Fitting a nanobody to a DUF4878 domain

The chemical problem at this site is to cover hydrophobic side chains, spread over helices, strands and the C-terminal tail, while accommodating the acidic and polar groups among them. The target is a DUF4878 domain-containing protein from Janibacter, and the binder is a nanobody. All structures and changes in binding described here are computed, and none has been checked by experiment.

Target sequence: MKKIATIIAASALTIGLAGCGGGNDAEKTVETFGQALKDKDFKTVCDTIDPELVKTIEAGSPDGQSCADAMKASEDELTGEIGEDDEINIVKSEIAEDEKTATVTVKNKDDKEQDIKLKKVEDSWKITF

Starting nanobody: QVQLQESGGGLVQAGGSLRLSCAASGRTYLIVEIGWFRQAPGTEREFVAAIKVGSGSTYYADSVKGRFTISIDKAKNTVYLQMNSLKPEDTAVYYCAAANILNIFGPYVYWGQGTQVTVSS

The two are predicted to dock like this:
């Protein structure tokens, strides 16, 4: 029997001041990542995450598979739960003063918030873990 | 798949300390977060602490901030929960849980069997 628990993050509304610039690229990366998970587009999942994590996944996979192939091999573990109505619900975001890191806060279907951290790599926002 | 095994539970007097361990084995390379939850009889399971495997960022429930510390030894695929200044209300079964990158927005998908912590007054 699978145990299902709501994603629980200890982070509260820790960001009091959102960066100016609506529709920022950090939020777009989170939306792209979520849509890619929903679509089982594992190449895009791997393109939206920290390249160092991609290297770790590839080094750890049994046959030295690409990141996308390693995720494909585990797709039966994907629950499909992204958020209410299968959409990412972004509550807020904050880009740090150096514009190298960002936090995007999302809300799951149980109204609980989760902070997604990102860093900028070669002018693109990548999700970190 | 991934297997999680908790250890380190037991009986301790109020004010005392315990360290819980969660050893992860199997397909661990997709795991991005490991956390601790607890459940006392007749209550809902509640979040205690979590750590991001890559960044090392930590998160705590308000009820344990300043008393509990979560850490990770990546070489051993083991997460620890150091519990200090224990109170009777910390009495519960403590569960280790892990999220993989495929389900980061959804529920934790891997769970251990739990370890009992009992804090006597």
């Amino acid at each position: 029997m699978k145990k299902i628990a709501t994603i629980i993050a200890a982070s509260a509304l820790t960001i009091g001041l959102a960066g100016c610039g609506g529709g920022n690229d950090a939020e777009k990366t989170v939306e792209t990542f979520g849509q890619a998970l929903k679509d089982k587009d594992f190449k895009t999942v791997c393109d939206t995450i920290d390249p160092e994590l991609v290297k770790t996944i590839e080094a750890g996979s049994p046959d030295g598979q690409s990141c996308a192939d390693a995720m494909k091999a585990s797709e039966d573990e994907l629950t499909g739960e992204i958020g209410e109505d299968d959409e990412i619900n972004i509550v807020k975001s904050e880009i740090a003063e150096d514009e190298k890191t960002a936090t995007v806060t999302v809300k799951n279907k149980d109204d609980k918030e989760q902070d997604i951290k990102l860093k900028k790599v070669e002018d693109s926002w990548k999700i970190t873990f | 798949q991934v297997q999680l095994q908790e250890s380190g539970g037991g009986l301790v007097q109020a004010g005392g300390s315990l360290r819980l361990s969660c050893a992860a084995s199997g397909r661990t390379y997709l795991i991005v977060e490991i956390g601790w939850f607890r459940q006392a009889p007749g209550t809902e399971r509640e979040f205690v602490a979590a750590i991001k495997v890559g960044s090392g960022s930590t998160y705590y429930a308000d009820s344990v901030k300043g008393r509990f510390t979560i850490s990770i030894d990546k070489a051993k695929n083991t997460v620890y929960l150091q519990m200090n200044s224990l109170k009777p209300e910390d009495t519960a079964v403590y569960y280790c849980a892990a999220a993989n990158i495929l389900n980061i927005f959804g529920p934790y998908v891997y769970w251990g069997q739990g370890t009992q912590v009992t804090v006597s007054s």

Numbering is sequential along each chain and follows no antibody scheme. Initially, CDR1 lies against target I57, S74 and E77, CDR2 pairs with the backbone of target F129, and CDR3 reaches target F33, M71 and I88. All mutations are in the binder, and the residues they touch are the target's.

Consider first I34T/L102R. I34 has no steady contact, while L102 rests against F42, M71 and S74. The pair is predicted to improve binding and becomes the running best. The nanobody shifts, R102 lies along L78 and I82, and T34 stays off the interface. Arginine may suit this acidic neighborhood, but its effect cannot be separated from that of T34.

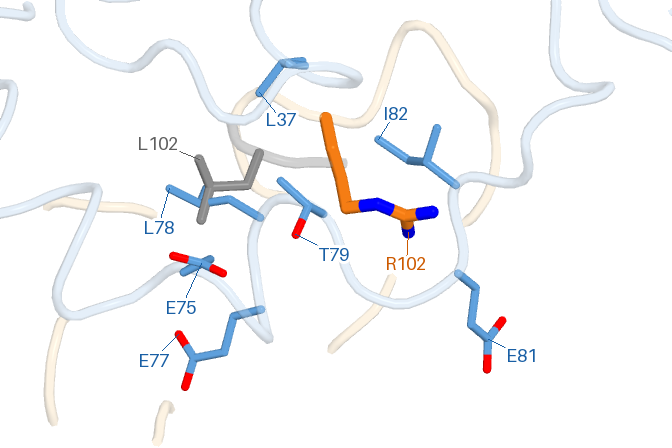
L102R beside target L78, E81 and I82, with the old side chain gray, the new one orange and target residues blue. Dashes in these pictures mark polar contacts in a single prediction; some don't hold up in repeat predictions, and the text doesn't count them.

In K52T/I101Y, the lysine being replaced touches F129, and the isoleucine touches F33, M71, L78 and F129. The variant is expected to bind about equally well, so the running best stands. In a shifted pose, T52 keeps F129 and Y101 meets I57, M71 and F129, apparently an even trade.

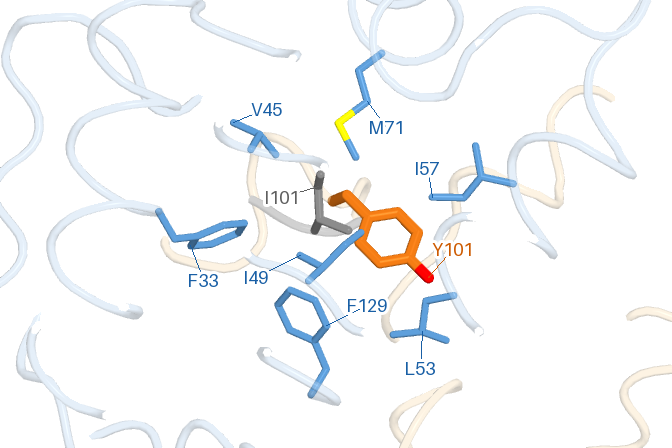
I101Y among target F33, I57, M71 and F129.

G54N/R102F replaces a glycine that pairs with the F129 backbone and the arginine on L78 and I82. Predicted engagement is comparable to the running best, which is retained. N54 hydrogen-bonds to D50, and F102 reaches L37, F42 and M71. The pose moves and binder R27 changes partners, so gains and losses may cancel.

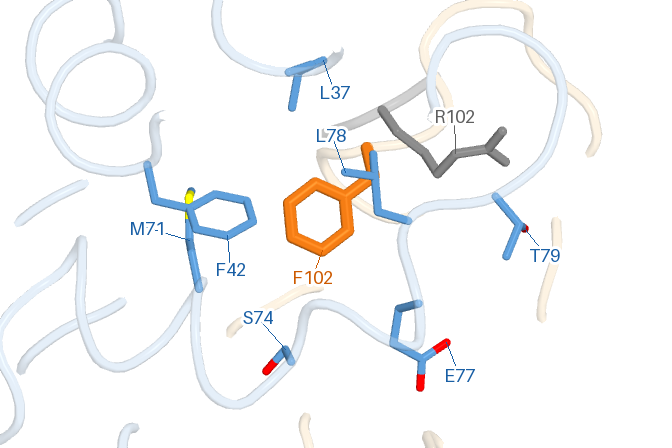
R102F with target L37, F42, M71 and L78.

Now take L30Y/I101V/P107G. L30 touches only S74, I101 sits among F33, M71, L78 and F129, and P107 has no steady partner. Modelled binding improves, and all three mutations are carried forward. Y30 spans I57, S74 and L78, hydrogen-bonding to S74 and the A70 backbone, while V101 keeps F33 and F129. The ring's greater reach is a plausible cause, though not an isolated one.

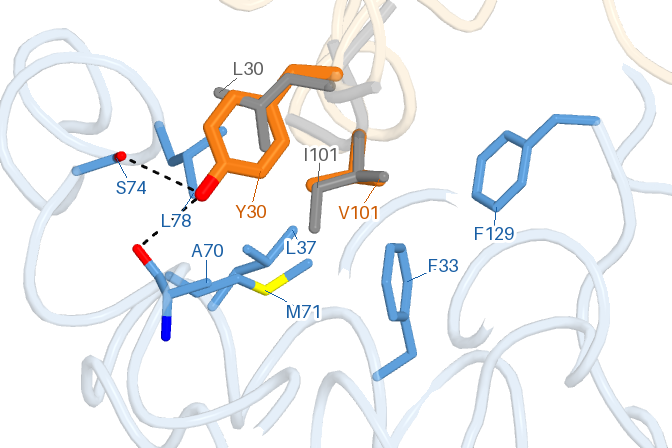
I101V and L30Y with target F33, A70, S74, L78 and F129.

Y29L/R102F/Y108S alters Y29, which covers T56, I57 and G60, along with R102 on I82 and the unengaged Y108. This variant is predicted to bind far worse. F102 finds F33 and L37, and S108 bonds to E81, but L29 holds only I57, and in the shifted pose binder Y30 loses its bond to S74. Since R102F was tolerated earlier, suspicion falls more on the lost tyrosines.

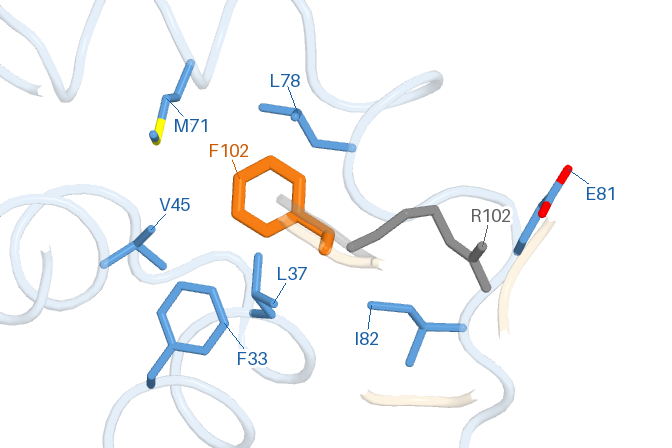
R102F among target F33, L37, M71 and L78.

Y29R/R102L/F105Y revisits positions 29 and 102 and also changes F105, which is seated among G34, L37, K38, I82 and the loop from D86 to I88. Computed engagement falls far below the running best. The pose shifts, R29 loses T56, and Y105 touches just I88 and V106, although L102 adds L37 and L78. The seat for residue 105 may have no room for a hydroxyl.

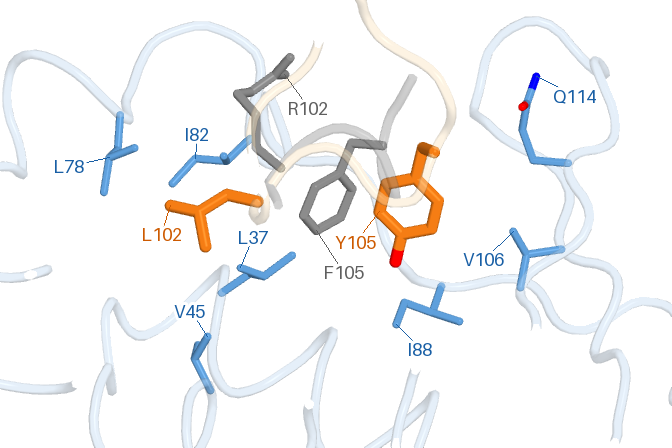
F105Y and R102L with target L37, L78, I82, I88 and V106.

Consider V32L/G106F, where V32 touches F129 and G106 grazes N108 and Q114. Binding is predicted to worsen. L32 adds L53 and F106 reaches E81, I82 and K109, but binder S55 and V101 both lose hold of F129. The added bulk seems to displace its neighbors.

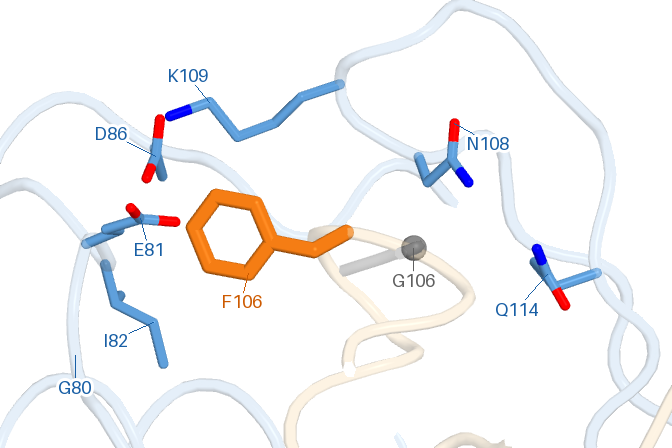
G106F near target E81, I82 and K109.

Y29H/N100K/I104L changes the tyrosine over I57, an asparagine bonded to the E77 backbone, and an isoleucine nestled against F33, I88 and I116. The variant is expected to bind far worse. No reliable pose emerges, so contacts cannot explain the result.

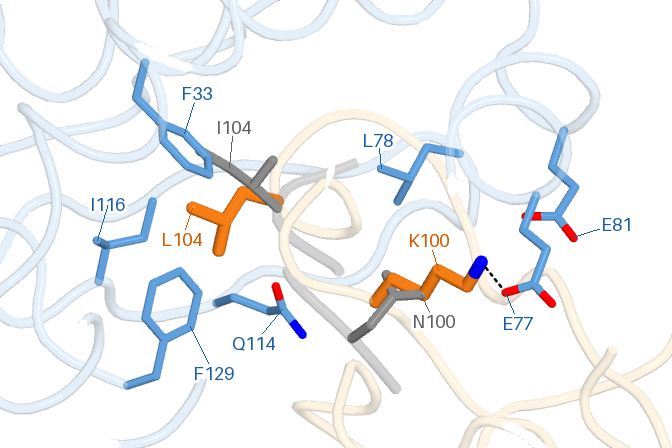
I104L and N100K with target F33, E77, L78 and I116.

K52I/Y110V replaces the lysine on F129 and a tyrosine that both leans on and hydrogen-bonds to E77. Predicted engagement is greatly reduced. The nanobody moves, I52 only brushes F129, and V110 has no steady contact. Position 52 accepted threonine earlier, so the lost grip on E77 is the likelier cause.

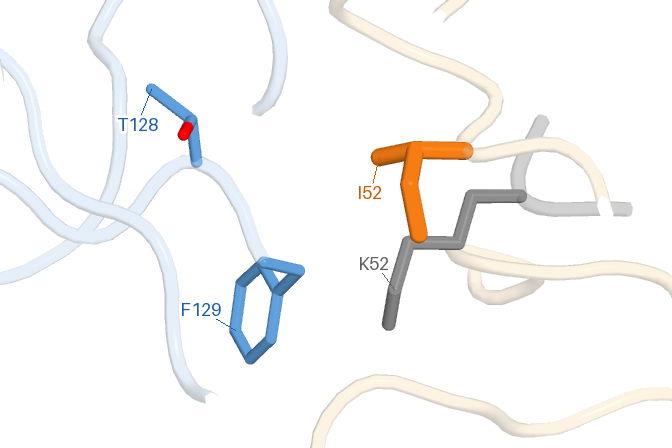
K52I beside target T128 and F129.

Take Y29N/V53M, with Y29 on T56, I57 and G60, and V53 making no steady contact. Modelled binding worsens sharply. N29 keeps those neighbors and even bonds to the I57 backbone, while M53 stays unengaged. However, binder R27 loses its salt bridge to E77 and binder Y30 its bond to S74, suggesting that the ring at 29 helps position CDR1.

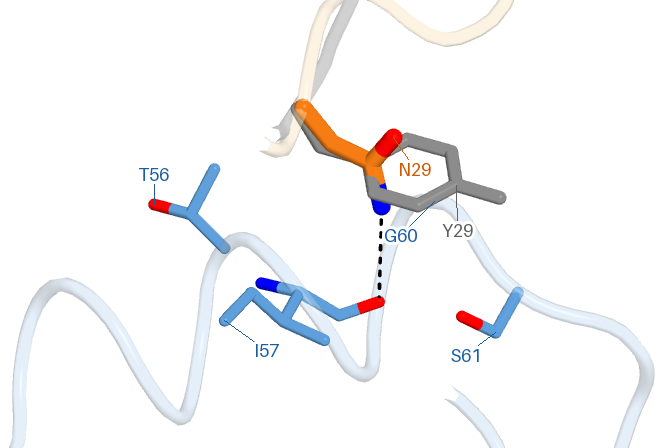
Y29N against target T56, I57, G60 and S61.

Y29R/G54Y/F105A changes that same tyrosine, the glycine paired with F129, and the phenylalanine between L37 and I88. The variant is predicted to bind worse. R29 bonds only to the G60 backbone, A105 scarcely reaches the target, and the shifted CDR3 loses its backbone bonds to Q114. New packing of Y54 against L53 and T56 may partly compensate.

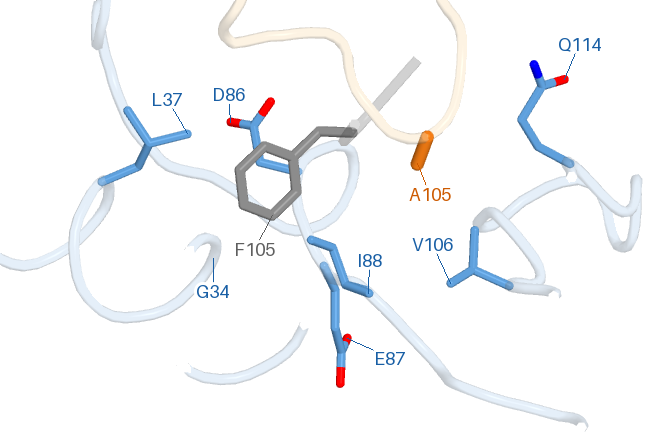
F105A with target G34, L37, D86, E87 and I88.

Y30I/V53I/Y108R replaces the ring spanning I57, S74 and L78, plus two residues without steady contacts. Computed engagement is reduced relative to the running best. R108 gains a salt bridge to E77 in an altered pose, but I30 loses I57 and the tyrosine's hydrogen bonds. Isoleucine is probably too short to bridge these helices.

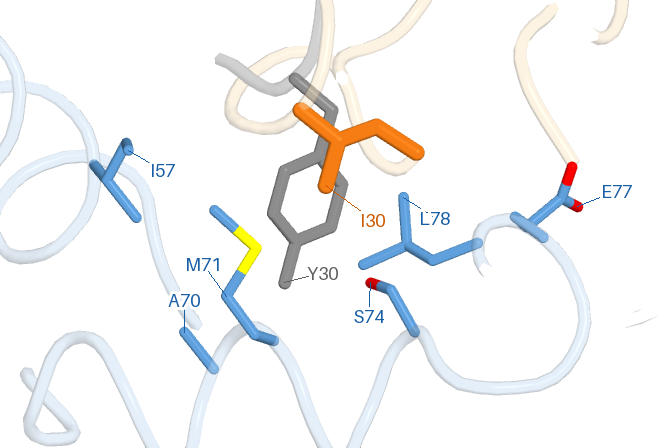
Y30I among target I57, A70, S74 and L78.

Consider Y30F/K52S/N103R. Y30 bonds to A70 and S74, K52 rests on F129, and the N103 backbone bonds to Q114. Binding is predicted to improve, and this candidate becomes the running best. F30 fits against I57, A70, M71, S74 and L78, so the hydroxyl appears dispensable. S52 bonds to the T128 backbone, binder S55 moves its pairing from F129 to T128, and R103 adds a bond to Q114. Any of these could contribute.

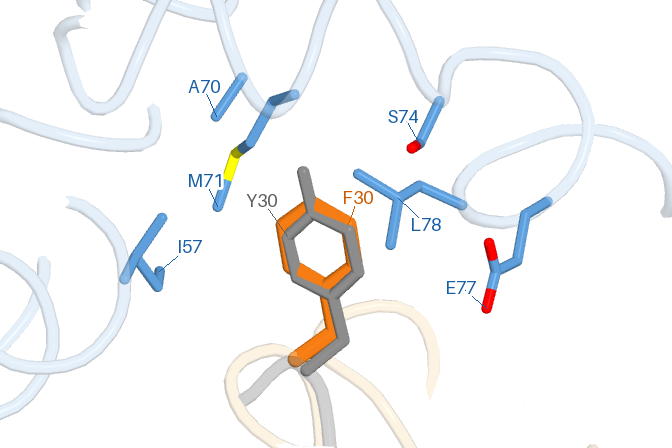
Y30F among target I57, A70, M71, S74 and L78.

S55L/I104G/F105L changes the serine paired with T128, the isoleucine on F33, I88 and I116, and the phenylalanine beside it. The variant is expected to bind far worse. L55 pairs with F129 instead, G104 makes only glancing contact, and L105 keeps just G34, L37 and I88. Stripping hydrophobic bulk from CDR3 likely leaves this surface poorly filled.

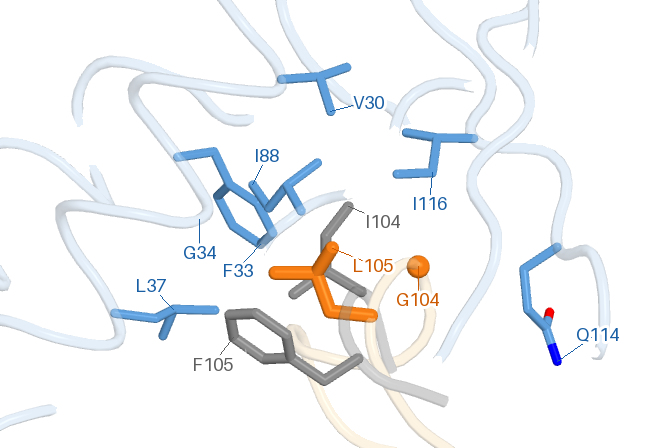
F105L and I104G with target F33, G34, L37, I88 and I116.

In Y29H/G54L/V101I, the original tyrosine covers T56, I57, G60 and S61, the glycine skims L53 and T128, and the valine touches F33, L37 and F129. Predicted engagement is lower than for the running best. H29 loses S61, L54 meets D50, E52 and L53, and I101 trades F33 for M71 and L78. CDR2 also loses its bonds to T128, which may outweigh the added packing.

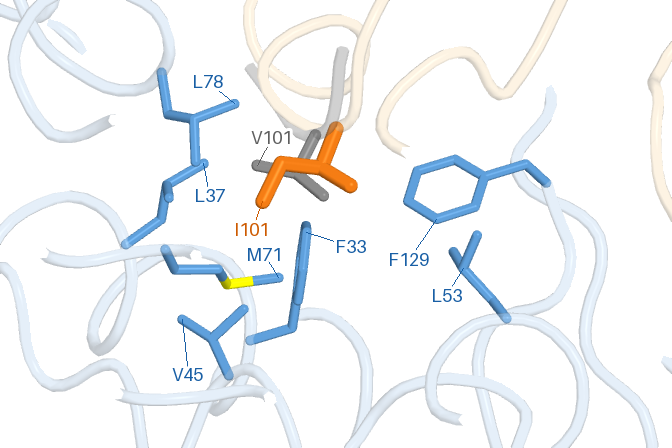
V101I among target F33, L37, M71, L78 and F129.

Take Y29I/V32T/V101S, which changes the same tyrosine and two valines that touch F129. Modelled binding drops steeply. I29 keeps only I57 and G60, T32 stays on F129, S101 loses L37, and the T128 bonds disappear again. Both the missing ring and the hydroxyls placed against nonpolar surface are plausible costs.

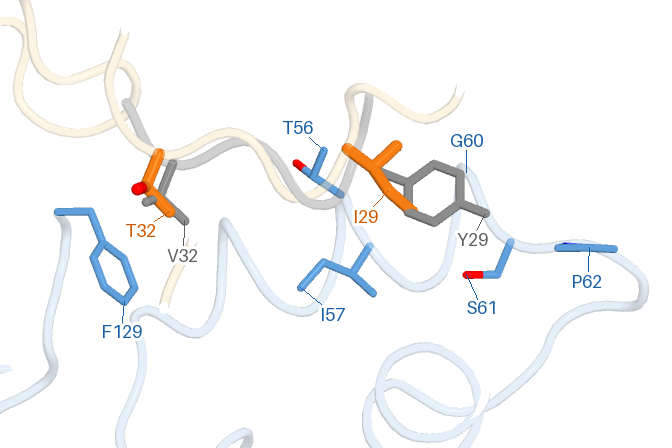
Y29I and V32T with target T56, I57, G60, S61 and F129.

The overall best is the candidate that introduced Y30F/K52S/N103R. Relative to the start it carries L30F/I34T/K52S/I101V/L102R/N103R/P107G, and it is predicted to bind far better, with a confidently modelled interface.

Final nanobody: QVQLQESGGGLVQAGGSLRLSCAASGRTYFIVETGWFRQAPGTEREFVAAISVGSGSTYYADSVKGRFTISIDKAKNTVYLQMNSLKPEDTAVYYCAAANVRRIFGGYVYWGQGTQVTVSS

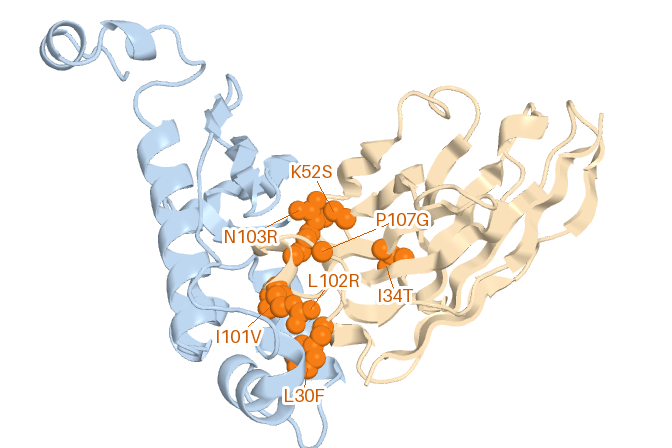
The final complex, with the target pale blue, the binder pale orange and side chains that differ from the start as orange spheres.

For this target, the predictions favor aromatic rings in CDR1 and closely fitting hydrophobic residues in CDR3. That means tyrosine at 29 over target T56 to S61, phenylalanine or tyrosine at 30 between target I57 and L78, and V101, I104 and F105 across target F33, L37 and I88, with V32 on target F129. They favor polar partners around that core: binder R27, N100 and Y110 for target E77, R102 for E81, R103 for Q114, and serines at 52 and 55 for the T128 backbone.

Mutations always came in groups, so each preference is an inference. Still, every candidate that replaced Y29 or F105 lost predicted binding. The predictions also discourage giving up Y110, making the valines at 32 and 101 polar, and adding bulk that wins local contacts at the expense of CDR2's backbone bonds to the target's tail.